The site to be covered poses a mixed chemical problem: a patch of exposed hydrophobic side chains on β-strands, ringed by charges of both signs. A binder has to bury the greasy middle without stranding the polar groups around it. The target is a ubiquitin-like domain-containing protein from an unclassified Amoebophrya, possibly just one domain of it, and the binder is a nanobody. All structures and binding effects here are predictions, and none is an experimental result.

Target sequence: MPPKEAKVHPAAVPPLVVFVINAKTGATVWAEISTKVLVARLKRVVELQTGIPPKDMMLVNKGEALIDDKLIGDSRIDPFSTIMMLDGRDIPENPGGDEEAAAEEKK

Starting nanobody: DVQLVESGGGLVHPGGSLRLSCAASGRTDSIRIIGWFRQAPGKDREFVAAINWRGGITYYADSVQGRFTISRDNDKNSVYLQMNSLKPEDTAVYYCAAFVYEAVGSHDRSSVYWGRGTQVTVSS

The predicted pose of the binder on its target:
């Protein structure tokens, strides 16, 4: 990538700062991310901070699920906006307590 | 591929109830999260509720918390949205959406599949 010297390219698009909130816990992280990388890269950055793997990470912005193979710049993300994260990991929400009744209802 | 079919929409008076259903078919073993979004005329689509497929953790938008309940029946590959205390601002097309994780060639990726939507109208 020969034109990597950003100082000589003043028209370069600045990165976005976004916040990502875990919709269950309220825990919030933030990332500074280039508009020229994929959403998959943002998910990797969030994984490093949260431990939630991208395969279980659904990011929602303005009622749209963010698509891994789409550029950040094409995903309609406003600077300093908050992206909601849903966690798809196999973690039981209610361990033990109502297992008998819940099992019968879930048949 | 995953296919999603919504049902249960209709016309109801304010304060009424409706139950939406979403039946998933195809590669349903790849679903990680499934839920509901809605779009009112002239507005952006918005998140309503979701449930993680295997763990049962539920998520709700603030505007529906306490009034709507999402549940799942994994044996029938279905998810339900019980909507109580309906208000005119709940009027929208409700879309089922499934977040899936798939291995594609040498790379894994996630995808989202959408249903066609079902109309909910809350009106006197």
């Amino acid at each position: 990538m020969p034109p990597k010297e950003a100082k000589v390219h003043p028209a370069a698009v600045p990165p976005l700062v976004v916040f990502v909130i875990n919709a269950k816990t309220g825990a919030t992280v933030w990332a500074e991310i280039s508009t020229k990388v994929l959403v998959a890269r943002l998910k990797r950055v969030v994984e490093l901070q949260t431990g939630i793997p991208p395969k279980d990470m659904m990011l929602v912005n303005k009622g749209e699920a963010l698509i891994d193979d789409k550029l950040i710049g094409d995903s309609r993300i406003d600077p300093f906006s908050t992206i909601m994260m849903l966690d798809g990991r196999d973690i039981p929400e209610n361990p033990g307590g109502d297992e008998e009744a819940a099992a019968e209802e879930k048949k | 591929d995953v296919q999603l079919v919504e049902s249960g929409g209709g016309l109801v008076h304010p304060g009424g109830s409706l139950r939406l259903s979403c039946a998933a078919s195809g590669r349903t073993d790849s679903i990680r999260i499934i839920g509901w979004f809605r779009q009112a005329p002239g507005k952006d689509r918005e998140f309503v509720a979701a449930i993680n497929w295997r763990g049962g953790i539920t998520y709700y938008a603030d505007s529906v918390q306490g009034r709507f309940t999402i549940s799942r029946d994994n044996d029938k590959n279905s998810v339900y949205l019980q909507m109580n205390s309906l208000k005119p601002e709940d009027t929208a097309v409700y879309y089922c959406a499934a977040f899936v994780y798939e291995a594609v060639g040498s790379h894994d990726r996630s995808s989202v599949y959408w249903g066609r939507g079902t109309q909910v109208t809350v009106s006197s």

Numbering is sequential along each chain. Initially, binder I33, F37 and F47 cover target M58, V60, M84 and L86, while CDR2 and CDR3 reach the polar rim. Each variant is built on and compared with the best design so far, called the reference.

## Variant 1: Y101W

With Y101W in CDR3, predicted affinity rises. The tyrosine lies against target K55; the tryptophan keeps that contact and also reaches target P54. Its broader ring probably covers more of this loop, although binder I33 loses touch with target D87. This becomes the reference.

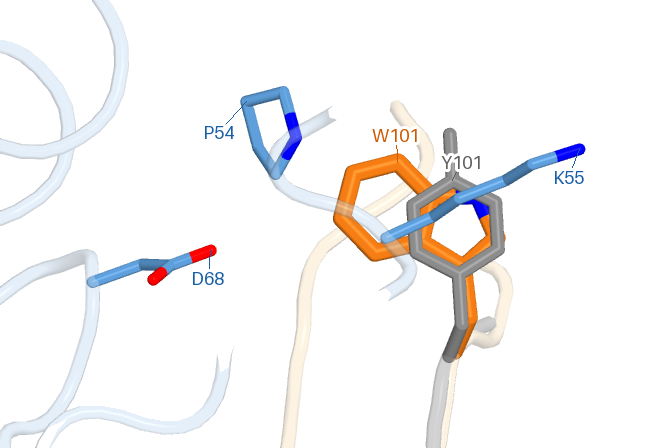
Y101W beside target P54, K55 and D68, with the old side chain gray, the new one orange and target residues blue. In every panel, a dashed line is a polar contact in that particular model; the description keeps to bonds found in a majority of the models.

## Variant 2: Y59R, F99V, W101E

Combining Y59R in CDR2 with F99V and W101E in CDR3 is strongly disfavored by the calculation. The original rings cover target A23, K24, L86 and the stretch from P54 to M58. Without them no reliable pose emerges, and the blame cannot be divided.

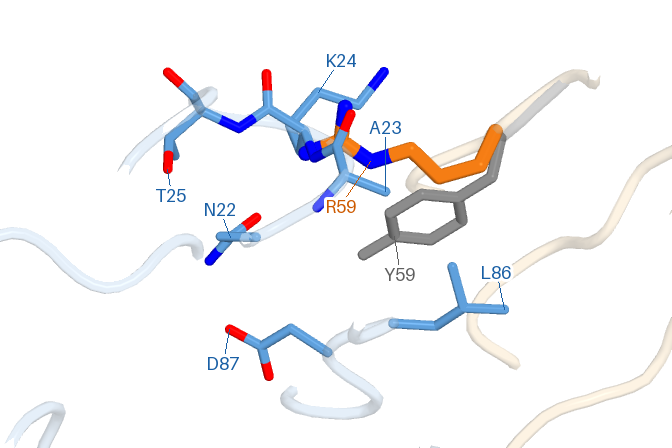
Y59R near target A23, K24, L86 and D87, with the variant laid onto the reference pose.

## Variant 3: F99L

F99L alone is inferior by the score. Phenylalanine spans target D56, M57 and M58, whereas leucine reaches only M58. Binder F37 also loses target M58, and binder W101 loses target P54, suggesting that packing loosens with nothing gained in exchange.

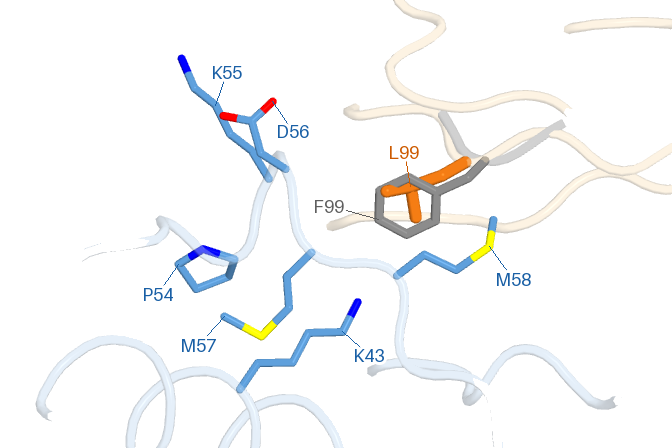
F99L beside target D56, M57 and M58.

## Variant 4: S110A

S110A, in CDR3, makes the nanobody far less likely to bind, by the model. The serine hydroxyl hydrogen-bonds to target K43 and D68, and its backbone also bonds to D68. Alanine yields no trustworthy pose, which suggests that the hydroxyl helps anchor the loop.

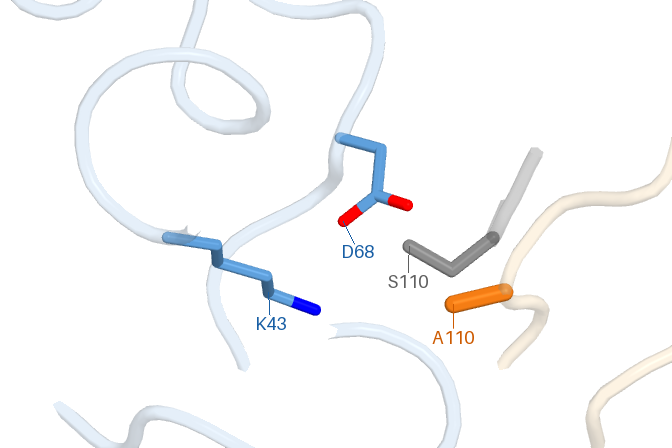
S110A with target K43 and D68.

## Variant 5: F99K

Predicted affinity falls with F99K. Lysine still lies along target D56, M57 and M58, but brings a positive charge close to target K43. Binder S110 also loses its side-chain hydrogen bonds to target K43 and D68, so repulsion plausibly disturbs this polar network.

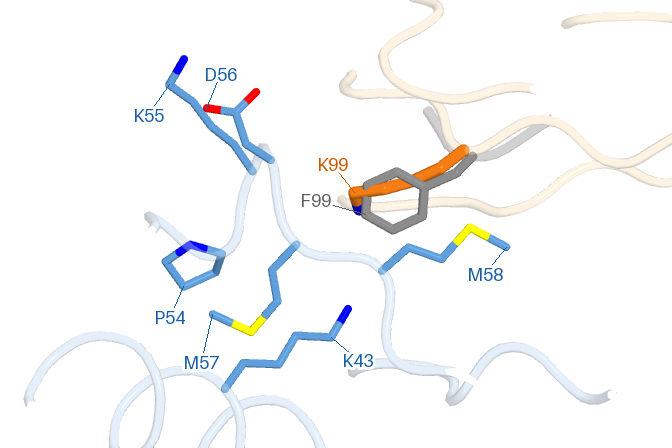
F99K near target K43, D56, M57 and M58.

## Variant 6: G55P

The calculation disfavors G55P in CDR2. Glycine only grazes target D90, and proline only grazes target R89, so the contacts explain little. Proline may constrain the loop's backbone unhelpfully.

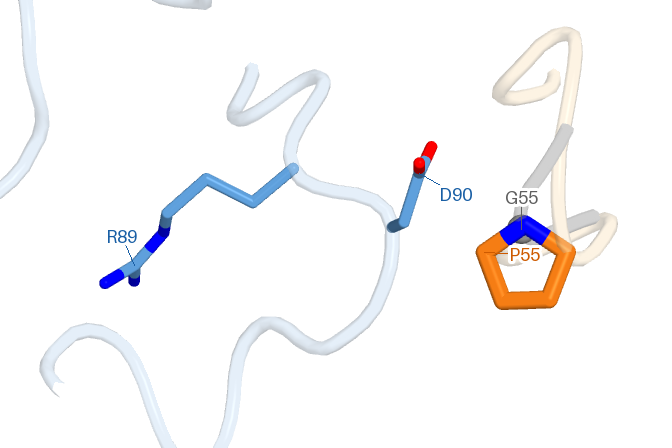
G55P next to target R89 and D90.

## Variant 7: I33W

I33W, in CDR1, is far inferior by the score. Isoleucine nestles against target M58, L86 and G88. With tryptophan the nanobody docks differently, the new side chain meeting target V17 and F80 and hydrogen-bonding to target E32. The ring is probably too bulky for the original niche.

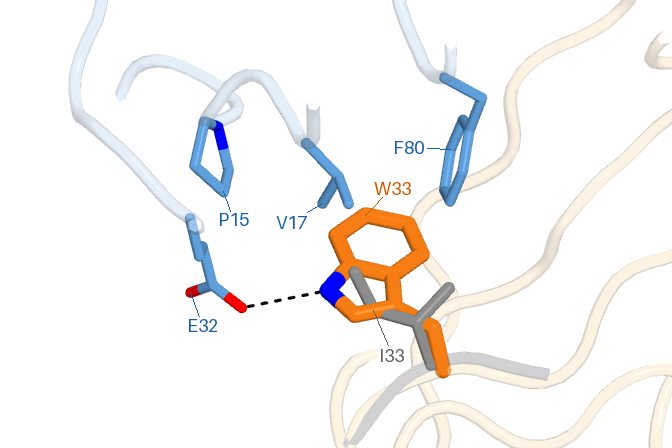
I33W near target V17, E32 and F80, with the old binder laid onto the new pose.

## Variant 8: I33Q

Predicted affinity drops steeply with I33Q, and the model cannot place the nanobody with confidence. A flexible, polar amide is presumably a poor substitute for compact isoleucine against target M58 and L86.

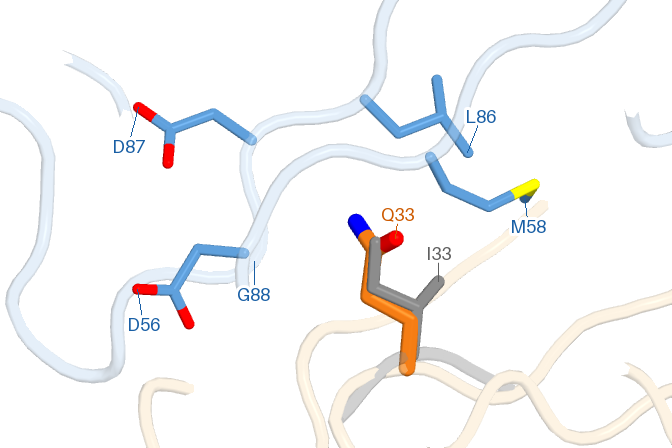
I33Q beside target M58, L86 and G88.

## Variant 9: S110N

S110N is heavily disfavored by the calculation. Asparagine keeps the bond to target K43 and its own backbone bond to target D68, but its side chain trades D68 for the backbone of target P54. Binder F37 and F47 rearrange their contacts, binder R45 loses its salt bridge to target E64, and binder V112 leaves target A65. The larger residue seems to fit only by shifting the interface.

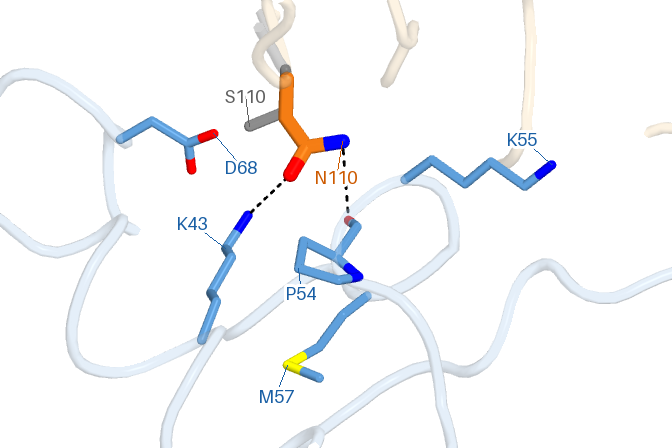
S110N among target K43, P54 and D68.

## Variant 10: Y59L

By the model, Y59L is much less likely to bind. Tyrosine rests against target A23, K24 and L86 and hydrogen-bonds to the backbone of target D87. Leucine has neither ring nor hydroxyl and gives no dependable pose, so which loss matters more remains open.

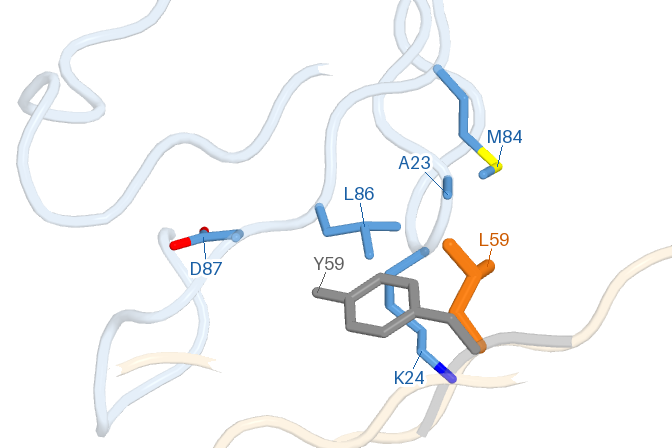
Y59L near target A23, K24, L86 and D87, with the variant superposed on the reference pose.

## Variant 11: I33T, N52T, F99L

Together, I33T, N52T and F99L lower predicted affinity sharply. In the reference, binder N52 in CDR2 hydrogen-bonds to the backbone of target D87 and R89, while the other two positions flank target M58. The variant has no convincing pose. F99L is already unfavorable alone, but the threonines' effects cannot be separated.

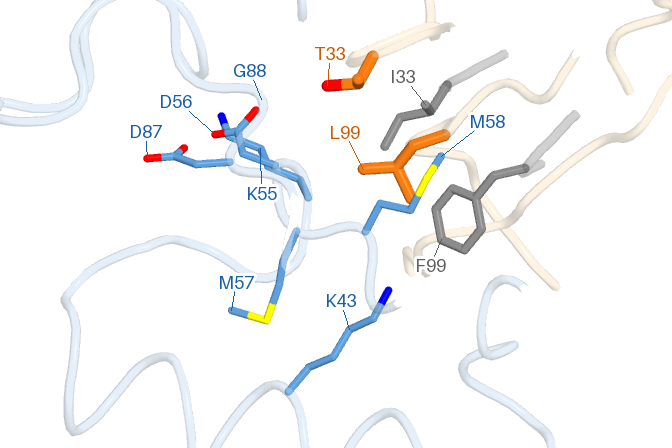
F99L and I33T with target D56, M57, M58 and G88.

## Variant 12: R54Q

R54Q, in CDR2, is inferior by the score. Arginine only brushes target D90 in the reference, and glutamine makes fuller contact with it. However, binder N52 loses its bond to the backbone of target D87. That loss, or removing a positive charge near acidic residues, may outweigh the added packing.

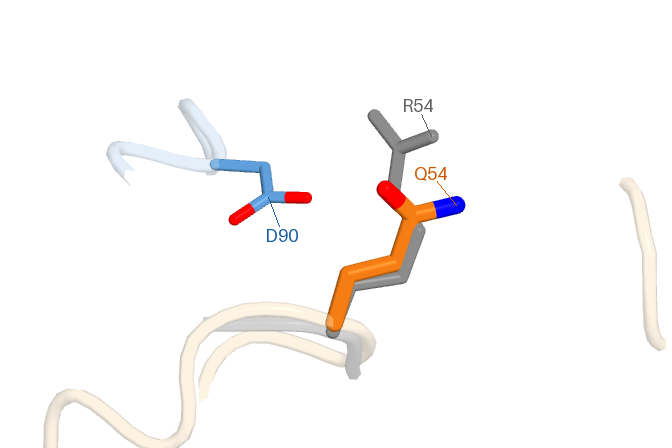
R54Q beside target D90.

## Variant 13: S110Q

The calculation strongly disfavors S110Q. The nanobody adopts another pose, where glutamine packs and hydrogen-bonds with target W30 and Q49 instead of K43 and D68. Taken with alanine and asparagine, this suggests that the position needs to be both small and polar.

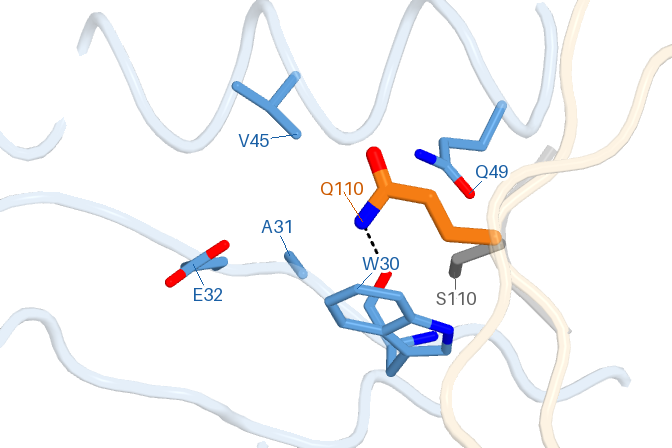
S110Q near target W30 and Q49, with the old binder laid onto the new pose.

## Variant 14: G55K

G55K leaves the nanobody far less likely to bind, by the model. Lysine packs against target D90, which glycine hardly reaches, and binder I33 regains target D87. These gains do not explain the result; a long cation beside binder R54 may carry a cost of its own.

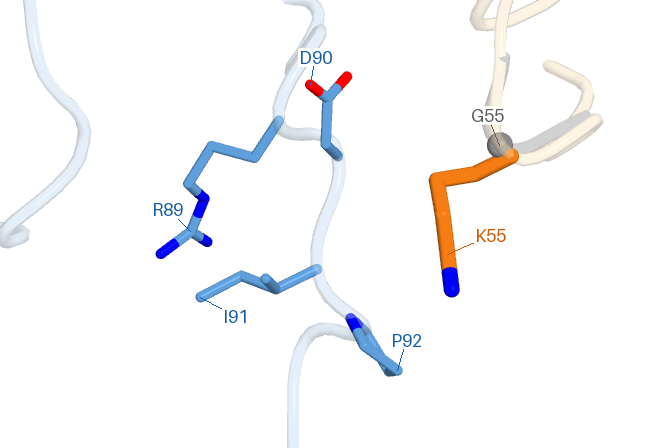
G55K alongside target R89, D90, I91 and P92.

## Variant 15: I57Y

I57Y, in CDR2, is superior by the score. Both residues lie against target K24, but a flat ring may suit the lysine's aliphatic stem better. Binder F99 also picks up contact with target K55. The reference now carries Y101W and I57Y.

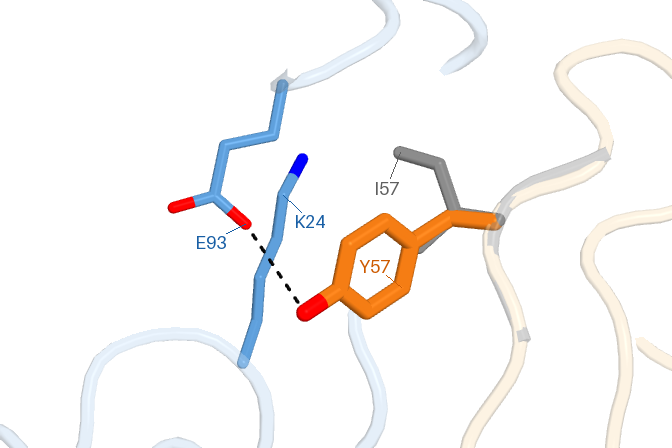
I57Y near target K24 and E93, with the old binder laid onto the new pose.

## Variant 16: R32H, Y59W, F99R

Predicted affinity falls a long way when R32H in CDR1 joins Y59W and F99R. No reliable pose remains. Possible costs include binder R32's salt bridge to target D56, binder Y59's bond to target D87, and a new cation near target K43, but none is isolated.

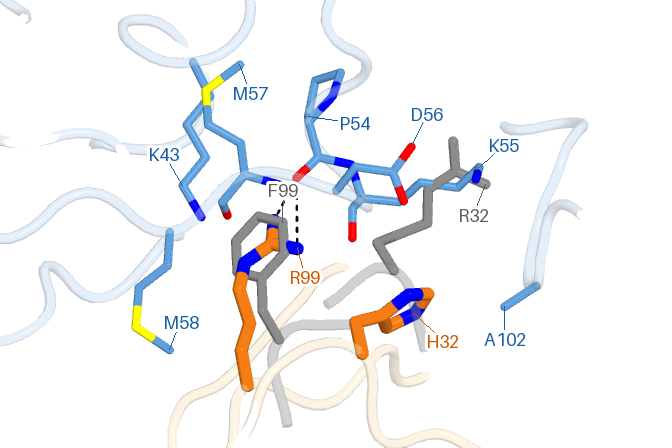
F99R and R32H with target K43, K55, D56 and M58.

## Variant 17: G55T, F99N, W101S

The combination of G55T, F99N and W101S is favored by the calculation and becomes the reference. Threonine settles against target D90. Asparagine covers less than phenylalanine, but keeps target M58 and adds a hydrogen bond to the backbone of target M57. Serine gives up target P54 and scarcely reaches K55.

Elsewhere, binder R54 gains a salt bridge to target D56, and binder R32 and I33 gain packing against target D56 and D87 respectively, while binder S110 loses its side-chain bond to target D68. The new contacts may repay the lost aromatic surface, though no single change can take the credit.

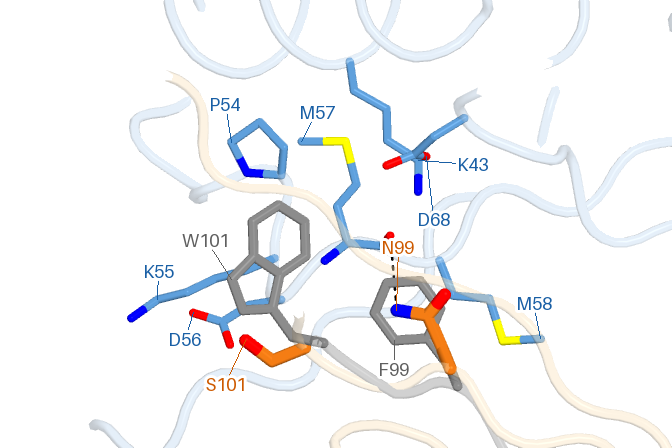
F99N and W101S beside target P54, K55, M57 and M58.

## What the target wants

The best design carries G55T, I57Y, F99N and Y101S relative to the start. Its predicted affinity is far higher, and its interface is modelled with confidence.

Final nanobody: DVQLVESGGGLVHPGGSLRLSCAASGRTDSIRIIGWFRQAPGKDREFVAAINWRTGYTYYADSVQGRFTISRDNDKNSVYLQMNSLKPEDTAVYYCAANVSEAVGSHDRSSVYWGRGTQVTVSS

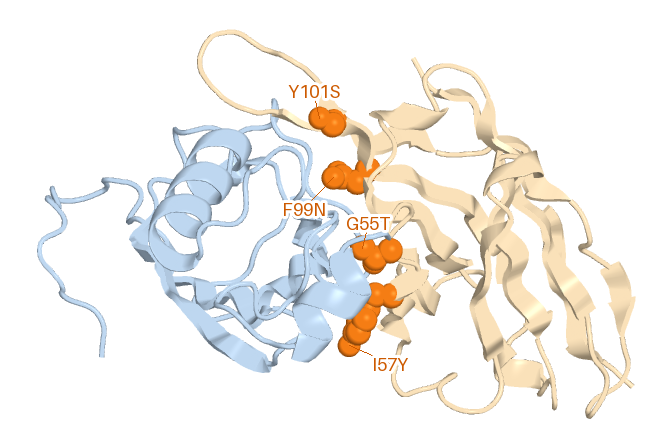
The final complex, with the target pale blue, the binder pale orange and side chains that differ from the start as orange spheres.

The predictions favor a compact hydrophobe at binder 33, against target M58 and L86; tyrosine at binder 59, combining packing with a bond to the backbone of target D87; and serine at binder 110, beside target K43 and D68. Every replacement tried at these positions is strongly disfavored. Binder F37 and F47 cover the hydrophobic middle but are never varied, and the polar contacts of binder R32 and N52 are tested only in combinations.

Around the rim, the calculation prefers tyrosine at binder 57, against target K24, and arginine at binder 54, near target D56 and D90. Binder positions 99 and 101 accept either aromatic packing or, better still in the company of T55, a smaller polar pair with asparagine bonding to the target backbone.

The predictions argue against extra bulk at binder 33 or 110, glutamine at 33, leucine or a positive charge at 99, and proline or lysine at 55.